Interviewer: The target is a NADAR family protein from Anaerolineae, possibly a single domain of it. Its site pairs a positively charged helix with loops bearing aromatic and polar side chains.

The target sequence is MSENEISAFRGPHDFLSNFYAADVELEGAEYPTIEHAFQAAKSLDFAERRAVKNAKTASEAKRMGRKIKRRADWFDVSLVIMENLVRQKFTRYPELGSKLLETGDADLIEGNNWNDRFYGAVYDTNRNVWMGENHLGKILMKVRDELKQEAK

The starting 92-residue minibinder is GLDFTFVGLDDEENSRRLIAFFRERADAAETAEEREMYESLASILAGYASNLDEGFNAIVDYAIRYFPKVAAQLEALEDKYFATKAYYEALQ

Co-folded model of the target and the binder:
């Protein structure tokens, strides 16, 4: 691939999205997507977590998560929680792990146009660069590297 | 707030109508900041024309960082969208 960059987690790369259907576990409960689990993790209230778990779509789970009063330590734990969930998805499902490995050494960037600069990045057309921390992309690349080491 | 009415379950049509609504607000804006805000909302939503629930997530995420008053108005409109959707789904 001439660009060596994947910046759209859709179509052939939709498996990179936190919205992709892949069961993950958070503190003894199973969730249908990373997004469900991540949004539920904002709460320490079991009833709120169950409501998020039962959301019909990842988009609904995200919407519900915006309305949760976040646990006091959310800033301190959120990246670790996200990393653990992403690792689970790509290790519990060998087919997904293989697809992640097939991205080779490409930079993985969660590109978006709604200004999520913490987990993703926004393309700046004036500077022709991605702007943002891209923590999801960094986590994906870290997990990819871990899988490469395990595969020998 | 935002006086917009959803028609049925057709996300593509409702998205088109909502995009036009934001563009009208941008054209009527009294400040460059307000104009740019509504233009951004329309532009973001256009990327989700057939998937309005993801479109709402995107525009609300945008507004929370830069325009908290509009974010609250968008969340109220999002609640109306899901209530409308549930109503029509129950009729089927």

How do they meet?

Designer: Binder helices 3 and 4 face the target's Lys62, Arg63 and Arg66, while binder Ile44, Tyr48, Ala58 and Tyr62 gather around the target's Trp114. Every structure and binding effect here is computed, not measured.

Interviewer: True or false: relative to the start, D61Y+A72K+F82Y is predicted to favor binding.

Designer: True, and it becomes the current lead. Binder position 61, in helix 3, trades its salt bridge with target Lys62 for packing against Trp114, Asn115 and Asp116, hydrogen-bonding to the last. In helix 4, Tyr82 keeps target Arg63 and adds Glu60, while position 72 stays uninvolved. Elsewhere, binder Glu89 pairs with target Lys56, and binder Tyr66 loses its hydrogen bond to Asn115. No substitution can take sole credit.

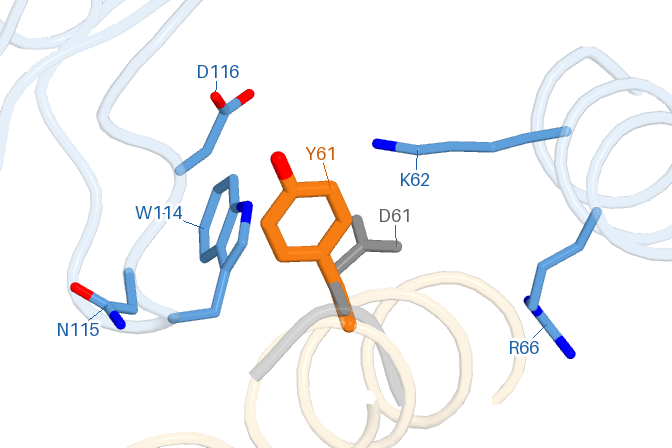
D61Y near target Lys62, Trp114, Asn115 and Asp116, with the old side chain gray, the new orange and the target blue. Throughout, dashed lines are the polar contacts of just the one model drawn; the text counts only contacts that most of the models share.

Interviewer: Does Y61Q+D79W cost us predicted binding?

Designer: Yes, a great deal, leaving no reliable binding pose. It removes the ring lying against the target's Trp114 loop, and binder Asp79's salt bridges to target Arg63 and Lys67. Either loss could matter.

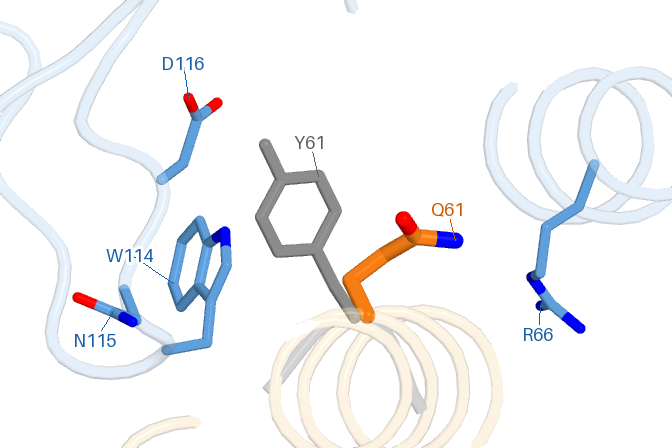
Y61Q overlaid on the earlier pose, near target Trp114, Asn115 and Asp116.

Interviewer: What is the predicted impact of N57A+I64R+Y82R on binding strength?

Designer: It falls sharply, and the docking becomes uncertain. Alanine cannot make binder Asn57's hydrogen bonds to the target's Ser59 backbone and Arg66. The new arginines, at previously uninvolved 64 and at 82 beside target Arg63, may also repel the positive helix.

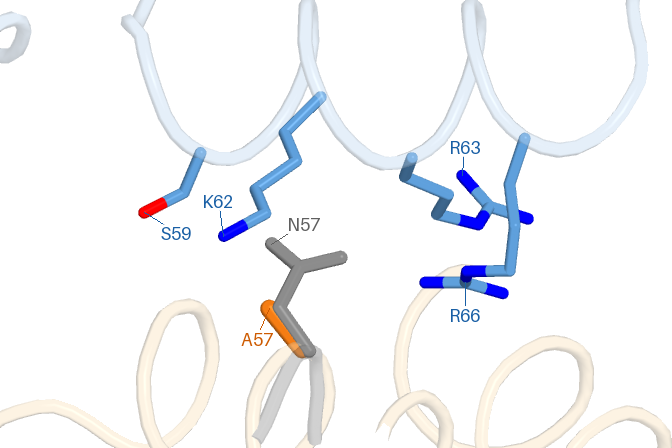
N57A overlaid on the earlier pose, near target Ser59, Lys62 and Arg66.

Interviewer: Is A58K+E75Q a predicted improvement or regression over the current lead?

Designer: A large regression, with no dependable pose. Binder Ala58 sits against target Trp114, where lysine may not fit, and glutamine lacks the charge for Glu75's salt bridge to target Arg66.

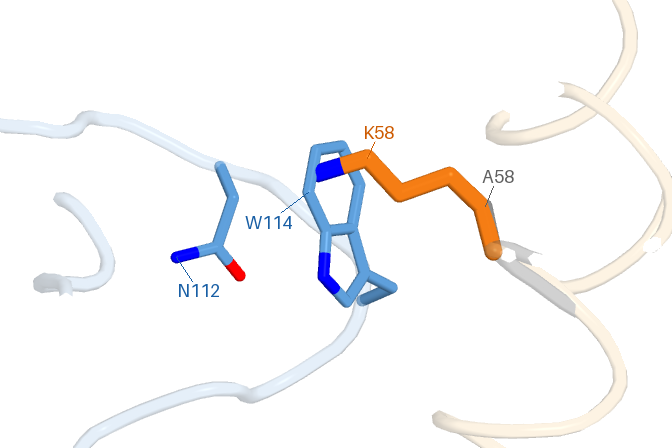
A58K overlaid on the earlier pose, near target Asn112 and Trp114.

Interviewer: Does Y66F undermine the current lead's modelled binding?

Designer: No, it keeps pace, though we don't adopt it. Either ring at this binder helix 3 position only grazes target Asn115, so the hydroxyl seems dispensable.

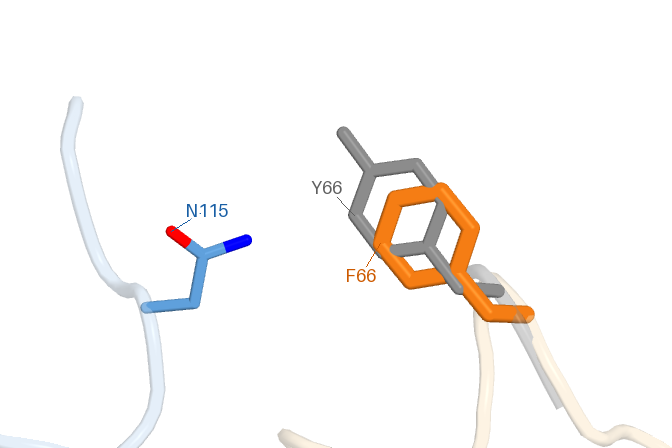
Y66F beside target Asn115.

Interviewer: True or false: E54K is expected to favor binding.

Designer: False; it strongly disfavors predicted binding, and no convincing pose remains. Binder Glu54, early in helix 3, rests on target Phe19. That contact alone doesn't explain the drop, but reversing the charge near a positive helix might.

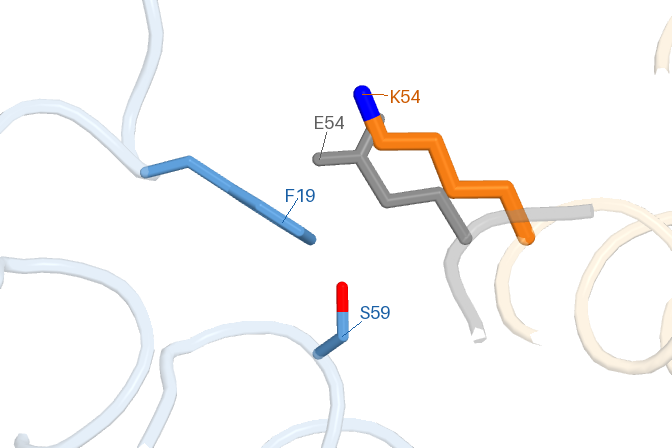
E54K near target Phe19 and Ser59.

Interviewer: Does E54I+V60L cost anything in computed binding?

Designer: Yes, heavily, with the placement left in doubt. Isoleucine removes the binder's acid near target Phe19, while leucine enlarges a side chain lying against target Arg66. This mutant cannot separate the two.

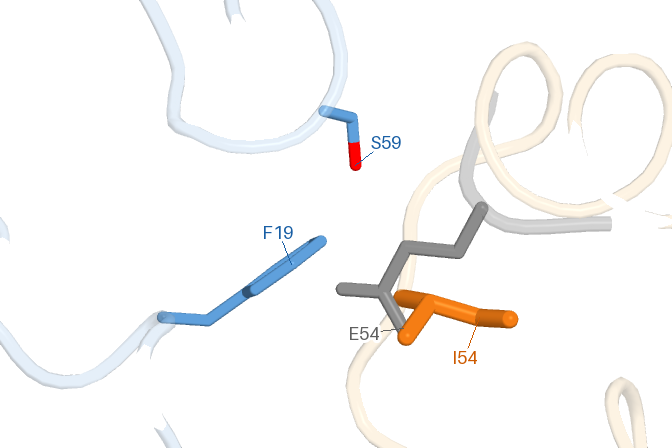
E54I overlaid on the earlier pose, near target Phe19 and Ser59.

Interviewer: How does Y48P affect predicted binding strength?

Designer: It increases, and this becomes the current lead. The binder's loop tyrosine lay against target Trp114; proline meets Arg10 instead, and binder Ile64 now reaches target Arg66. Proline restricts the backbone, so it may hold the loop in a helpful shape.

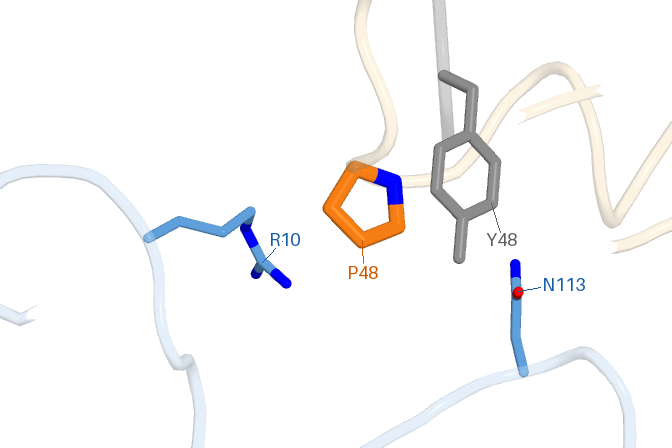
Y48P near target Arg10 and Asn113, with the old binder laid onto the new pose.

Interviewer: Is E54T+Y62N an improvement or a regression in the predictions?

Designer: A severe regression, without a trustworthy pose. Binder position 54, now only brushing target Phe19 and Ser59, loses its charge again. Asparagine at binder 62 also gives up an aromatic ring against target Trp114.

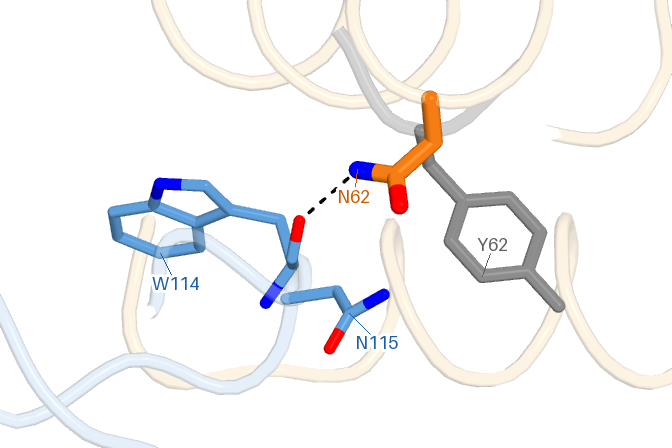
Y62N near target Trp114 and Asn115.

Interviewer: Does I64V+E78Y+D79N undermine predicted binding?

Designer: Yes, badly, and the pose is unresolved. Valine shortens the binder side chain touching target Arg66. Helix 4 also loses the acids that paired with the target: Glu78 with Arg63 and Arg66, and Asp79 with Arg63 and Lys67.

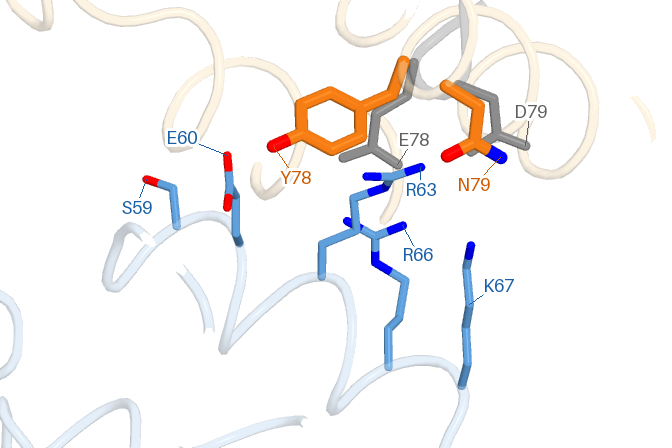
E78Y+D79N overlaid on the earlier pose, near target Arg63, Arg66 and Lys67.

Interviewer: True or false: E78A by itself favors modelled binding.

Designer: False; it is predicted to bind far worse, with no settled pose. This isolates binder Glu78. Alanine can neither lie along target Arg63 nor form salt bridges to it and Arg66, suggesting those interactions anchor helix 4.

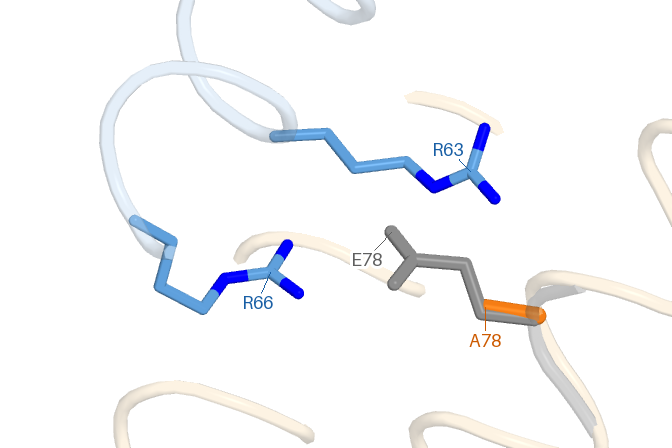
E78A overlaid on the earlier pose, near target Arg63 and Arg66.

Interviewer: Does G47D+V60A cost us expected binding?

Designer: Yes, a lot, and the docking is unreliable. Binder Gly47 just skims target Asn113, and aspartate adds charge while restricting that binder loop. Alanine at 60 offers target Arg66 less surface than valine. Either could be responsible.

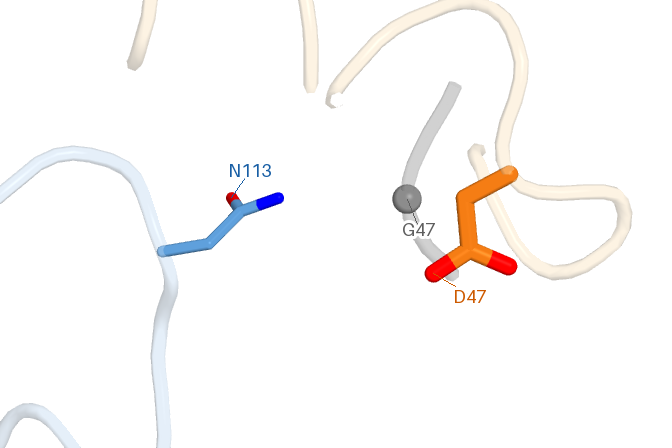
G47D overlaid on the earlier pose, near target Asn113.

Interviewer: Identify the predicted impact of E54S+E75K+Y82R.

Designer: Binding strength drops steeply, with no credible pose. The binder loses its acid at 54, puts lysine where Glu75 paired with target Arg66, and puts arginine where Tyr82 touched target Glu60 and Arg63. Repulsion from the positive helix is plausible.

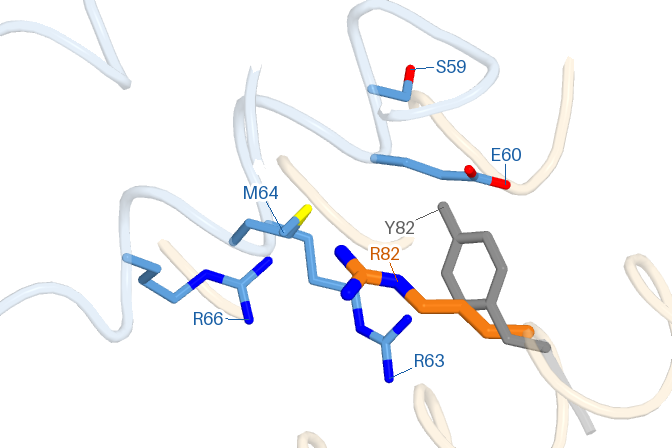
Y82R overlaid on the earlier pose, near target Glu60, Arg63 and Arg66.

Interviewer: In predicted binding, is G47W+V60L an improvement or a regression?

Designer: An improvement, and we carry both forward. Where glycine hardly reached target Asn113, tryptophan's broad ring spreads across Gly111, Asn112, Asn113 and Trp114. Leu60 keeps valine's contact with target Arg66. Binder Ser43 gains a backbone hydrogen bond to Asn113, while Glu75's salt bridge disappears. The contacts point to tryptophan, though it isn't isolated. Leucine's acceptability here also casts suspicion on E54I in the earlier pair.

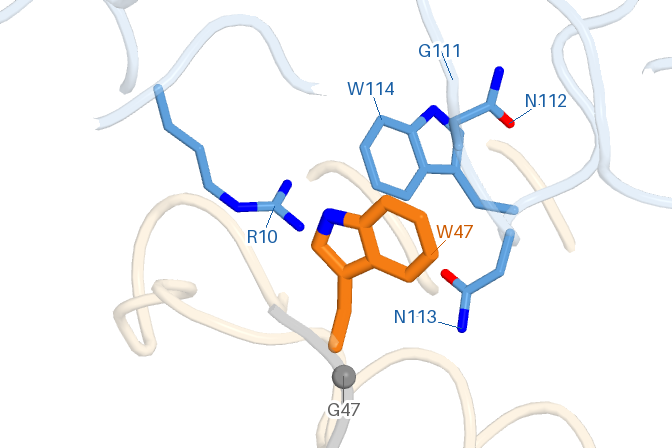
G47W beside target Gly111, Asn112, Asn113 and Trp114.

Interviewer: Does P48D undermine the current lead's computed binding?

Designer: No, it stays level, and we keep proline. Its light touch on target Arg10 goes, and aspartate finds no lasting partner. Possibly in compensation, binder Trp47 gains a backbone hydrogen bond to Arg10, and binder Glu54 pairs with target Lys62.

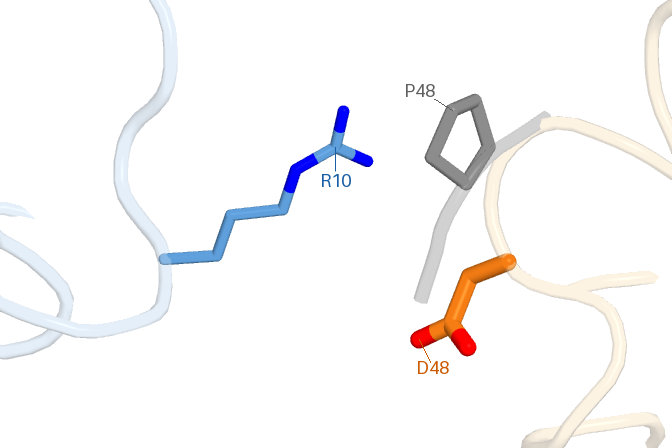
P48D near target Arg10.

Interviewer: True or false: E54D+Y66F is predicted to favor binding.

Designer: True, and it becomes the current lead. Binder Glu54 made only glancing contact with target Phe19 and Ser59; the shorter aspartate keeps the charge and hydrogen-bonds to Ser59, including a backbone interaction. Phe66 still just grazes target Asn115, and binder Glu78 and Asp79 lose their salt bridges to Arg63. Since Y66F alone was neutral earlier, aspartate is the likelier cause.

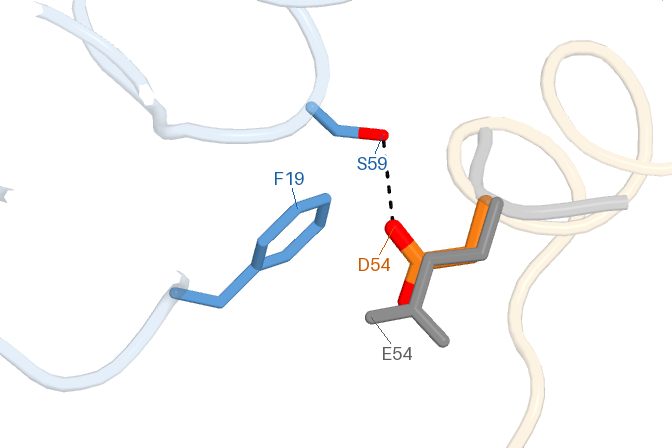
E54D beside target Phe19 and Ser59.

Interviewer: Does W47G+P48N+Y61S cost anything in predicted binding?

Designer: Yes, a great deal. Gly47 loses tryptophan's hold on the target loop, and Asn48 only brushes Asn113 and Trp114 where proline met Arg10. Ser61 retains Trp114 but loses Asn115 and Asp116, and binder Ser43's hydrogen bond goes too. Removing both rings probably leaves that loop poorly covered.

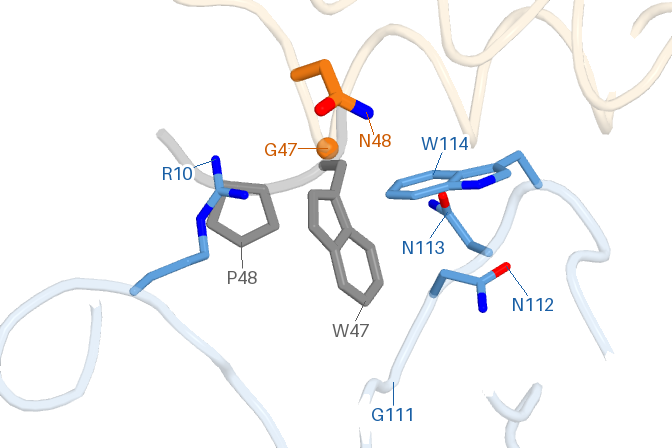
W47G+P48N near target Arg10, Asn113 and Trp114.

Interviewer: What does E78D do to predicted binding strength?

Designer: It decreases greatly, and no pose is well supported. Binder Glu78 lies along target Arg63 and forms a salt bridge with Arg66. Aspartate keeps the charge but is one carbon shorter, so reach appears to matter too.

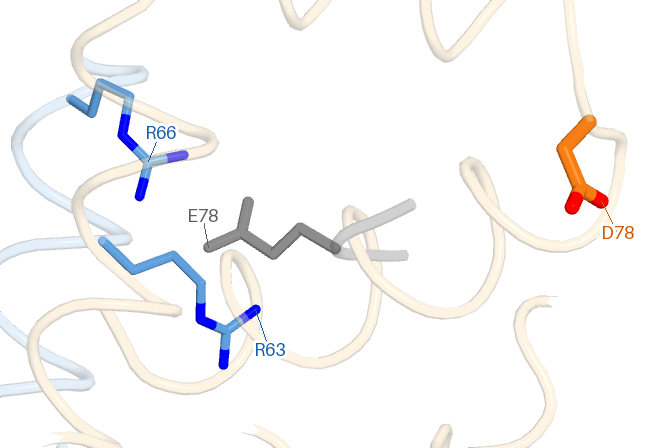
E78D overlaid on the earlier pose, near target Arg63 and Arg66.

Interviewer: Which design is best overall?

Designer: The one carrying G47W+Y48P+E54D+V60L+D61Y+Y66F+A72K+F82Y. It is predicted to bind far better than the start, with a confidently modelled interface.

Its sequence is GLDFTFVGLDDEENSRRLIAFFRERADAAETAEEREMYESLASILAWPASNLDDGFNAILYYAIRFFPKVAKQLEALEDKYYATKAYYEALQ

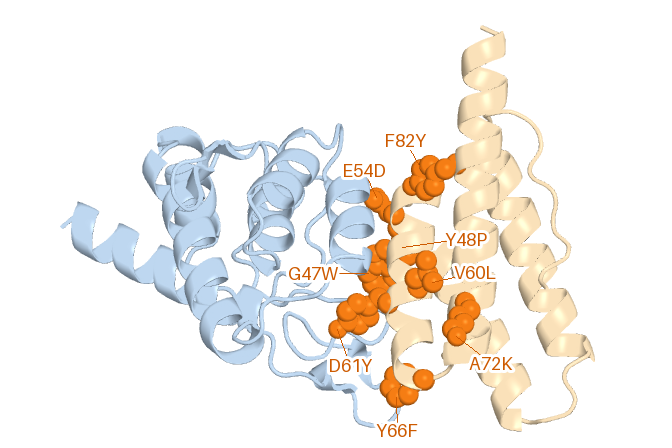
The whole final complex, with the target pale blue, the binder pale orange and side chains that differ from the start as orange spheres.

Interviewer: What does this target want from a binder?

Designer: The predictions favor aromatic cover for the target's Trp114 loop, from binder Trp47, Tyr61 and Tyr62, supported by Ile44 and a small Ala58. Proline or aspartate serves at binder 48, and either tyrosine or phenylalanine at 66.

Along the target's positive helix, they favor binder Asp54 and Asn57 hydrogen-bonding to Ser59, hydrophobic Leu60 and Ile64 against Arg66, Tyr82 against Arg63, and a full-length Glu78 reaching Arg66.

They disfavor shortening Glu78 or putting lysine at 54, each shown by a single substitution. With less certainty, because the changes came in groups, they also disfavor neutralizing 54, adding positive charge opposite that helix, and stripping the rings around Trp114.